Editing a minibinder against ATP synthase subunit delta

The target is ATP synthase subunit delta from Bacillaceae.

Target sequence: MKKHPVGFRYASALFEYAQENSLLDSIQQELDDVTQVFQETNLLDEVFKHSKMTSEEKKKIVRESFSSKVSDAVLNLLQILIDNRREQLYYTIAESYRSLVFEAKGIAEATVYTAKALSEEEKQAISQVFSKKANKNQLLINNVVDKDIIGGMRLRIGDSVYDGSVANQLARIQQRMMYGNVSR

Starting binder: NELDAGLSPEERREKRYIKLLLKNPEEIDGVEVEKVESSGGTVVEAIQELLLISVLRYAKEYGYHFDLRFNQ

Folding the sequences together gives this model.
Amino acid sequence: MKKHPVGFRYASALFEYAQENSLLDSIQQELDDVTQVFQETNLLDEVFKHSKMTSEEKKKIVRESFSSKVSDAVLNLLQILIDNRREQLYYTIAESYRSLVFEAKGIAEATVYTAKALSEEEKQAISQVFSKKANKNQLLINNVVDKDIIGGMRLRIGDSVYDGSVANQLARIQQRMMYGNVSR
Amino acid sequence: NELDAGLSPEERREKRYIKLLLKNPEEIDGVEVEKVESSGGTVVEAIQELLLISVLRYAKEYGYHFDLRFNQ
Repeated sequence: MKKHPVGFRYASALFEYAQENSLLDSIQQELDDVTQVFQETNLLDEVFKHSKMTSEEKKKIVRESFSSKVSDAVLNLLQILIDNRREQLYYTIAESYRSLVFEAKGIAEATVYTAKALSEEEKQAISQVFSKKANKNQLLINNVVDKDIIGGMRLRIGDSVYDGSVANQLARIQQRMMYGNVSR
Repeated sequence: NELDAGLSPEERREKRYIKLLLKNPEEIDGVEVEKVESSGGTVVEAIQELLLISVLRYAKEYGYHFDLRFNQ
């Protein structure tokens, strides 16, 4: 996880507020909504980066657009970013907040590389087996199809890699042959 | 041959946006915005509509230019 020191301070403040008020999940959903607004059009980004609008004009647009749809905490976050000219940190803040929530719940994200897309049942089975190996309460599975995997799967959780693919077995054999007399 | 059939979510959002502009730009001047609920979309779609209406009102009132894009 990349940590931006300033962005992490904002995310930590928001996380502590949310935890103290039992709003962790609702604020995460609101940040997901704001993130999706940013991703689906460039309109919010155009407002934030507008070279001729004042901060007060930008905040008025944000209040008109978001005040009925997000909590005061998220609305205030957006306004603080405008006042401090740190609008570019929004994604970092949202990502850091999400990571703090997952850490508090013992949830880890995992990427699973397979030759064919996994069913939801297969994802749940992988999550059950590997959450215990990773010492986590739950894994959230992101399946990436990689046709270069001859069979089986490769699972990444943070820095840990669990690899059952045939291609990986061949690579290990090739690596031993290249390094022939490594370690005694 | 329904023109909406087969449109991606992005294409549907663009079509809705164009229809809002064509409908009547003067209705974007504020009072209607405060009373108009979303067209029944998700929370994100509602925010997008309110944001668009606010931006268009501000562009009209102060002459600001916004380069709007829906494809990516």

Every structure and binding outcome here comes from computation, not measurement.

Problem: The first mutant carries binder edits R13K and R69H. Arg13, in helix 1, has no steady target contact, while loop residue Arg69 lies against target Asn42 and hydrogen-bonds to it through the backbone. How does it compare with the starting binder?

Solution: Predicted binding is about the same, so the start remains the incumbent, the best design so far. Lys13 stays disengaged, and His69 keeps Asn42 with added hydrogen bonding. Backbone bonds probably make this position tolerant.

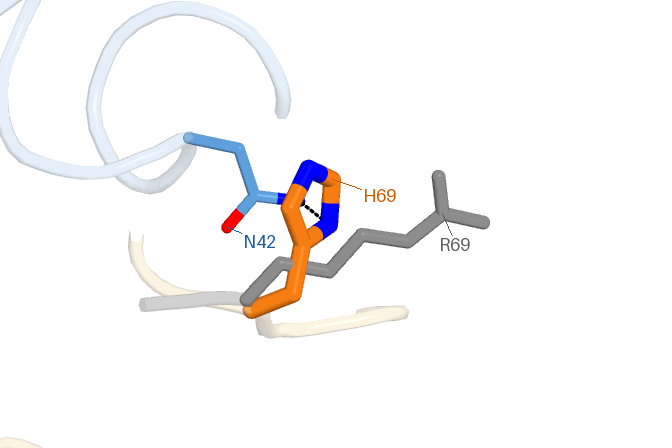
R69H beside target Asn42, with the old side chain gray, the new one orange and target residues blue. Throughout, dashed lines are the polar contacts of just the one model drawn; the text counts only contacts that most of the models share.

Problem: In binder helix 2, Val55 grazes target Val47 and Ile61, and Tyr62 has no lasting contact. What do V55A and Y62F do?

Solution: They are predicted to be harmless, but are not kept. Ala55 meets target Leu43, and Phe62 finds no partner. Apparently neither original side chain contributes much.

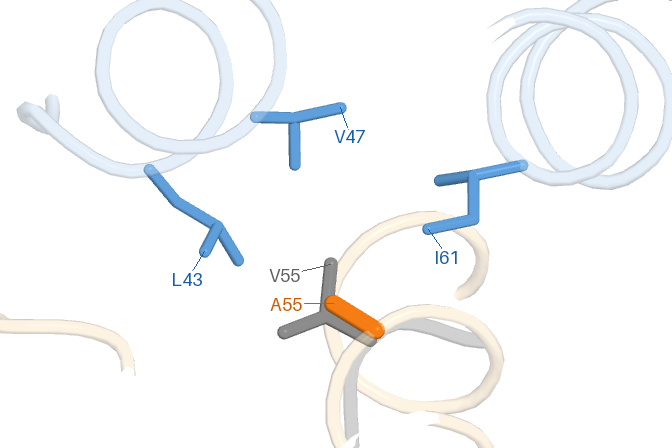
V55A with target Leu43, Val47 and Ile61.

Problem: Binder Val44, in helix 2, rests on target Asp33, Gln36 and Val37, and loop residue Phe70 on target Thr41. What follows from V44Q and F70R?

Solution: Expected affinity hardly moves, and the incumbent stays. Gln44 gives up Val37 but hydrogen-bonds to Gln36, while Arg70 only brushes target Asn42. These partly polar surroundings seem to accept polar replacements.

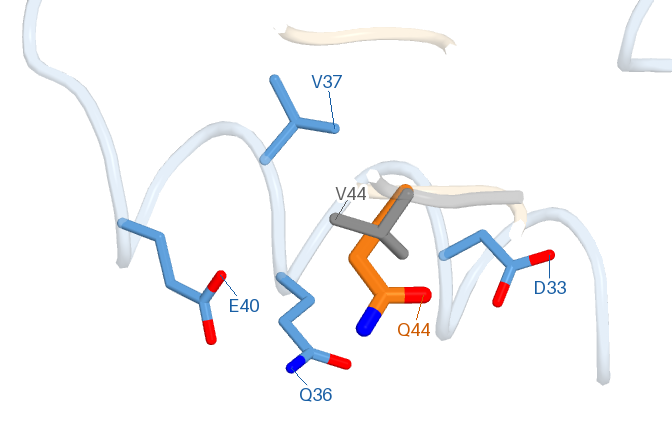
V44Q with target Asp33, Gln36, Val37 and Glu40.

Problem: L51S and Y58H alter binder helix 2, where Leu51 packs against target Leu43, Leu44 and Ser65, and Tyr58 against target Met53, Glu57 and Ile61. How does this mutant fare?

Solution: Predicted binding is weaker, and both edits are dropped. The mutant cannot be placed reliably, so its contacts are unknown. Small, polar serine would plausibly cover the target leucines poorly, though Y58H may share responsibility.

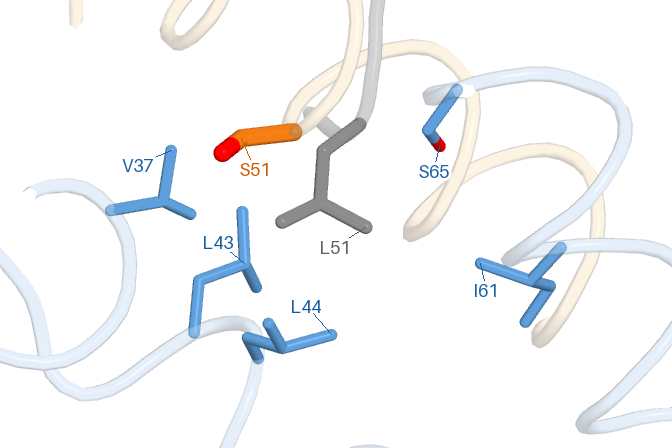
L51S laid onto the earlier pose, with target Val37, Leu43, Leu44, Ile61 and Ser65.

Problem: Binder Val43, in helix 2, touches target Asp33, and loop residue Leu68 touches target Leu43. What happens with V43W and L68M?

Solution: The pair is expected to reduce affinity and is set aside. No dependable arrangement of the complex emerges. Bulky tryptophan may crowd the helix's docking site, but its effect cannot be separated from methionine's.

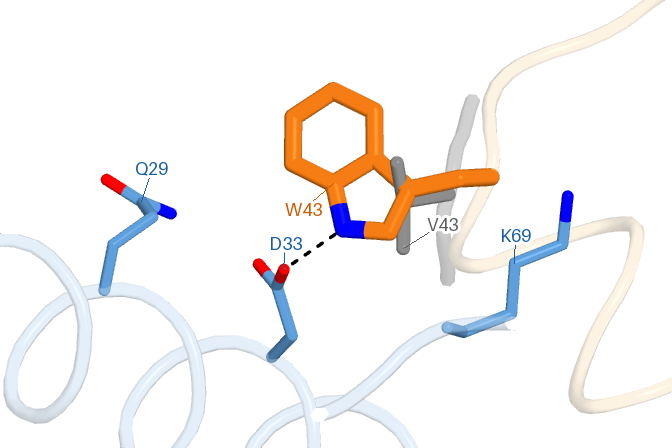
V43W with target Gln29, Asp33 and Lys69.

Problem: Binder Glu26, in the loop after helix 1, makes no consistent target contact. Does E26P matter?

Solution: Predicted binding is stronger, and this mutant becomes the incumbent. Pro26 settles on target Gln79, the backbones of binder Leu21 and Leu22 hydrogen-bond to target Asn76, and binder Leu3 meets target Ser12. Proline restricts backbone motion, so it may hold this region in a shape that suits the target. Removing a negative charge could also contribute.

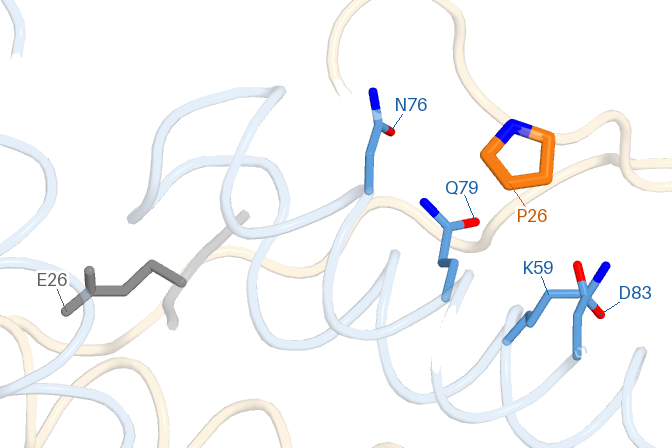
E26P, with the old binder laid onto the new pose near target Lys59, Asn76, Gln79 and Asp83.

Problem: L68F puts an aromatic ring in place of the binder loop leucine that leans on target Leu43. What is the effect?

Solution: Predicted binding is essentially unchanged, so leucine stays. Phe68 also contacts Leu43, suggesting that either hydrophobic side chain serves.

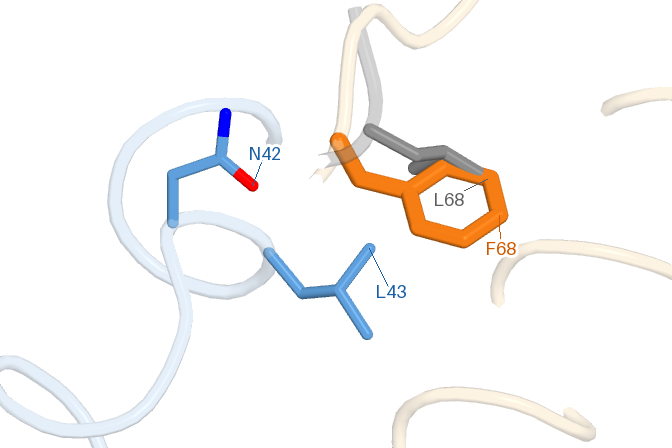
L68F with target Asn42 and Leu43.

Problem: In the same binder loop, His65 makes a backbone hydrogen bond to target His50, and Phe66 spans target Glu46, Val47, His50 and Met53. How do H65L and F66L compare?

Solution: The mutant roughly ties the incumbent in predicted affinity and is not adopted. Leu65 scarcely reaches His50, and Leu66 retains only His50. The contacts do not explain why these losses are tolerated.

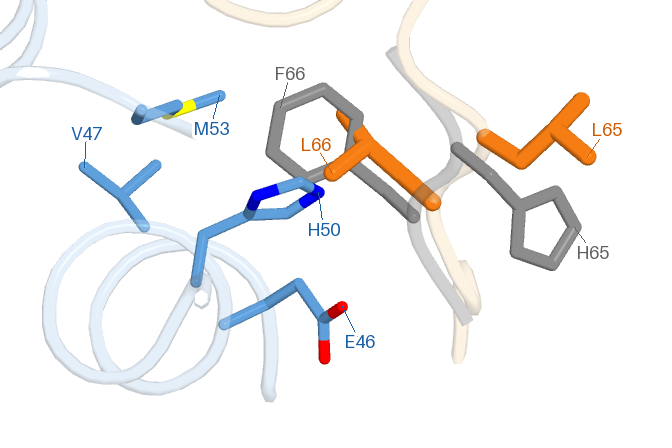
F66L and H65L with target Glu46, Val47, His50 and Met53.

Problem: Binder Leu21, in helix 1, sits against target Ile80 and bonds through its backbone to target Asn76. Loop residue Asp29 skims target Glu56. What comes of L21I and D29N?

Solution: No real change in affinity is expected, and the incumbent holds. Both new residues repeat the old contacts, as suits replacements of similar size, with isoleucine preserving the hydrophobic character.

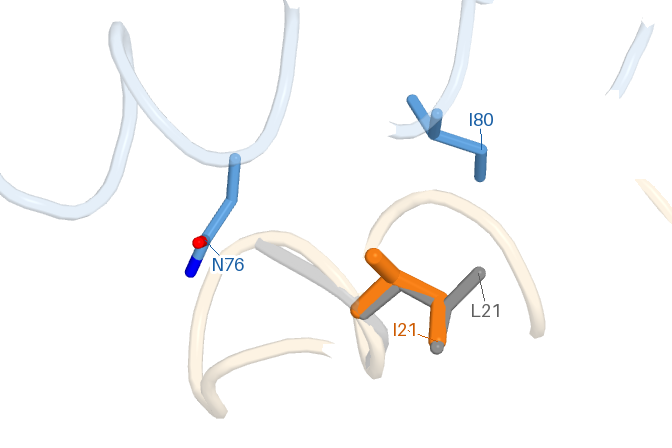
L21I with target Asn76 and Ile80.

Problem: Binder loop residue Pro25 lightly touches target Arg63 and Asn76. Gln48, in helix 2, contacts target Val37 and hydrogen-bonds to target Glu40. What do P25Y and Q48I bring?

Solution: Together they are expected to enhance affinity, and both join E26P in the incumbent. Tyr25 hydrogen-bonds to target Lys59 and Asp83 and lies across Asn76, Gln79 and Ile80, although binder Pro26 loses Gln79. Ile48 packs against target Val37 and Thr41. Tyrosine's ring and hydroxyl seem suited to a mixed nonpolar and charged patch, and isoleucine to the methyl groups of its partners. Neither edit can be credited alone.

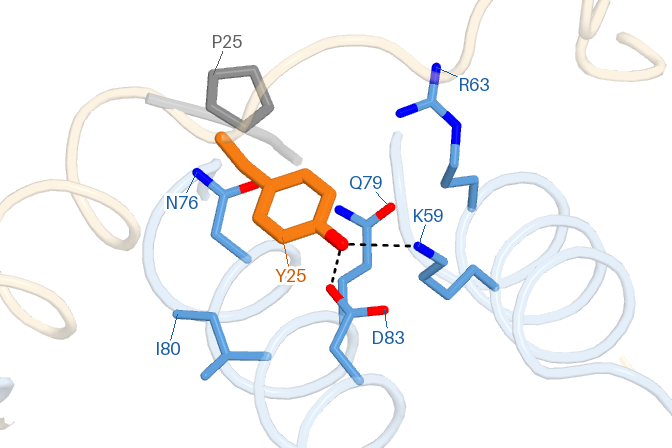
P25Y with target Lys59, Arg63, Asn76, Gln79, Ile80 and Asp83.

Problem: In binder helix 2, Val55 only just reaches target Val47 and Ile61, while Tyr58 now lies along target Glu57, Lys60 and Ile61. How does a mutant with V55I and Y58I perform?

Solution: The combination is predicted to be helpful and is carried forward. Ile55 engages target Leu43, Val47 and Ile61, while Ile58 keeps only Ile61. The extra carbon at 55 may fill a hydrophobic gap, perhaps aided by a more compact neighbor one turn along the helix.

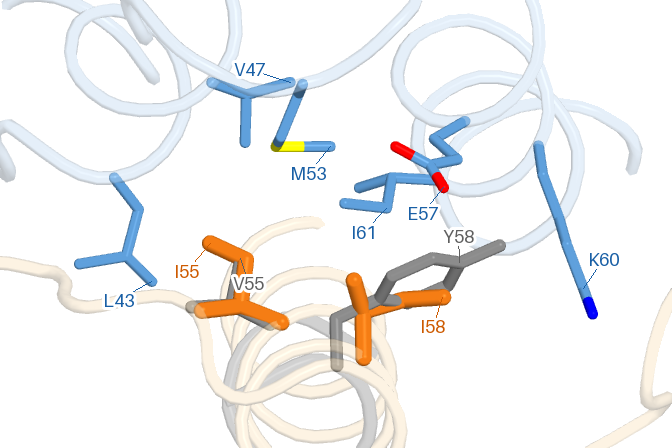
Y58I and V55I with target Leu43, Val47, Met53, Glu57, Lys60 and Ile61.

Problem: Asp4, in the binder's opening loop, sits near the like-charged target Glu16, and binder Leu21 still contacts target Asn76 and Ile80. What results from D4G and L21R?

Solution: This mutant's predicted binding is weaker, so it is discarded. Neither new residue holds a target contact. Binder Asn1 also loses target Glu16, and binder Leu3 leaves target Ser12 and Phe15. Losing leucine's packing may outweigh any relief of repulsion, though glycine could also loosen the loop.

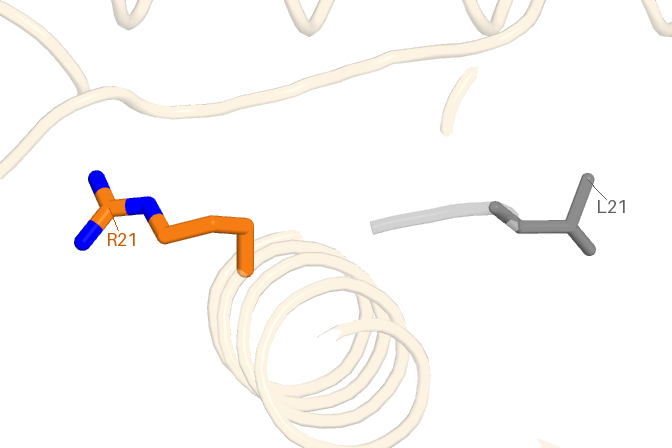
L21R, with the old binder laid onto the new pose and no target residue close enough to draw.

Problem: What if L21D alone replaces that binder leucine beside target Asn76 and Ile80?

Solution: The edit is predicted to be harmful, and Leu21 remains. Asp21 has no stable partner, and the same contacts of binder Asn1 and Leu3 disappear. With isoleucine tolerated and mutants of either charge disfavored, position 21 appears to need a hydrophobic side chain.

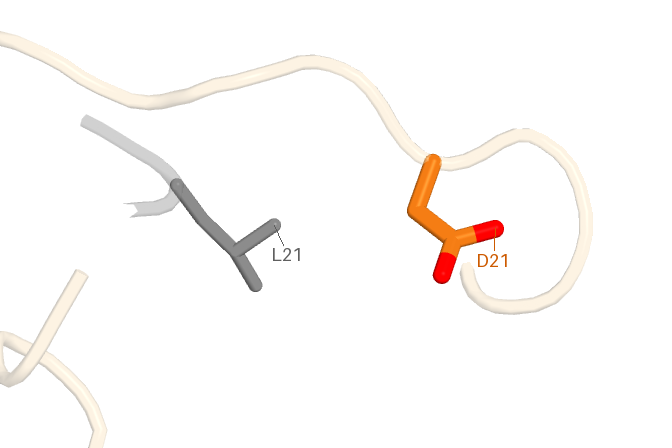
L21D, with the old binder laid onto the new pose and no target residue within drawing range.

Problem: Binder Tyr25 bonds to target Lys59 and Asp83 and covers Asn76, Gln79 and Ile80, while binder Ile48 meets target Val37 and Thr41. What happens when Y25P and I48Q restore the starting residues?

Solution: The reversal is expected to reduce affinity, and the incumbent stands. Pro25 retains only Asn76. Gln48 still touches Val37 and Thr41 and even hydrogen-bonds to them, which hints that losing tyrosine matters more, without isolating it.

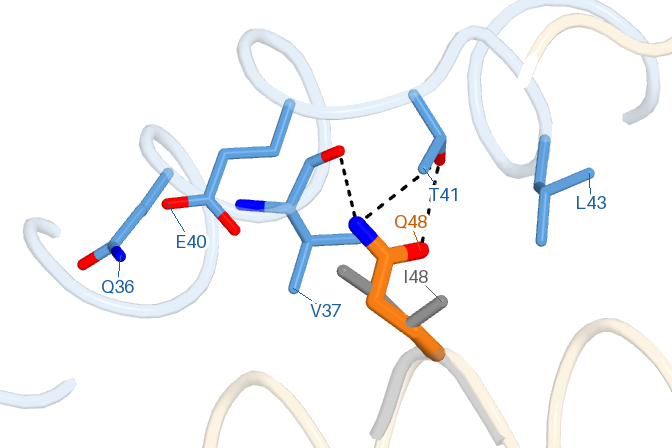
I48Q with target Gln36, Val37, Glu40, Thr41 and Leu43.

Problem: Binder Ser54, in helix 2, touches target Ile61 and Glu64 and hydrogen-bonds to the latter. Loop residue Arg69 pairs its backbone with target Asn42. How do S54A and R69Y fare?

Solution: Weaker predicted binding rules this mutant out. Tyr69 preserves the Asn42 contacts, but Ala54 keeps only Ile61, and backbone bonds from binder Glu34 and Leu51 to target Glu64 and Ser65 vanish. The missing serine hydroxyl is a plausible cause, though it is not tested alone.

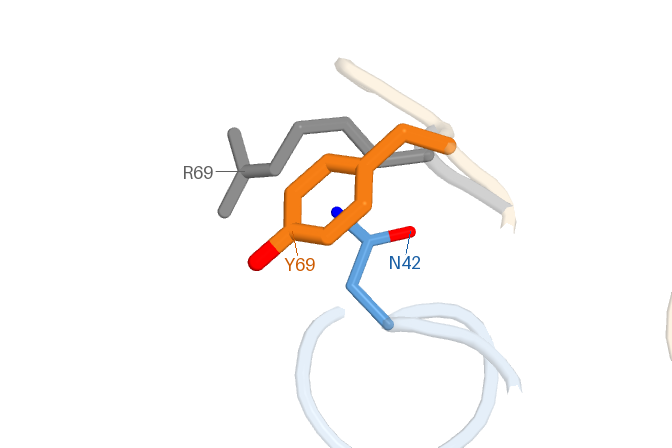
R69Y beside target Asn42.

Problem: In binder helix 2, Ile55 nestles among target Leu43, Val47 and Ile61, and Ile58 also touches Ile61. What is the effect of I55M and I58F?

Solution: Predicted binding is much weaker, and the isoleucines stay. Met55 has the same partners and Phe58 adds target Glu57 and Lys60, while binder Ser54 loses Ile61 and binder Leu68 loses target Glu46. These shifts hardly explain so large a drop. Longer side chains may prevent the helix from seating snugly.

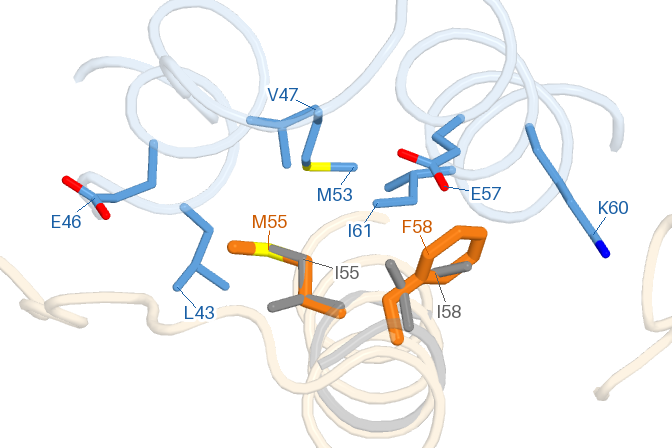
I55M and I58F with target Leu43, Glu46, Val47, Met53, Glu57, Lys60 and Ile61.

The best design combines P25Y, E26P, Q48I, V55I and Y58I. Its predicted binding is far stronger than the start's, and its interface is modelled with confidence.

Final binder: NELDAGLSPEERREKRYIKLLLKNYPEIDGVEVEKVESSGGTVVEAIIELLLISILRIAKEYGYHFDLRFNQ

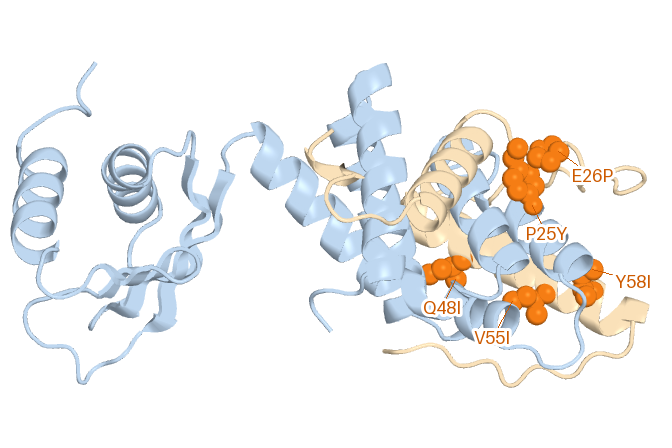
The final complex, with the target pale blue, the binder pale orange and the changed side chains as orange spheres.

The predictions favor a binder whose helix 2 lays aliphatic side chains, Ile48, Leu51, Ile55 and Ile58, over target Val37, Leu43, Leu44, Val47 and Ile61, with small, polar Ser54 bonding to target Glu64. Around target Asn76 and Ile80, they favor a hydrophobic residue at binder position 21, tyrosine at 25 and proline at 26. The binder's tail, from 65 to 70, attaches partly through its backbone and tolerates several replacements.

The predictions argue against charge at binder position 21 and, most strongly, methionine at 55 with phenylalanine at 58. Serine at 51, histidine at 58, tryptophan at 43 and alanine at 54 also warrant caution, although each appears only alongside another edit.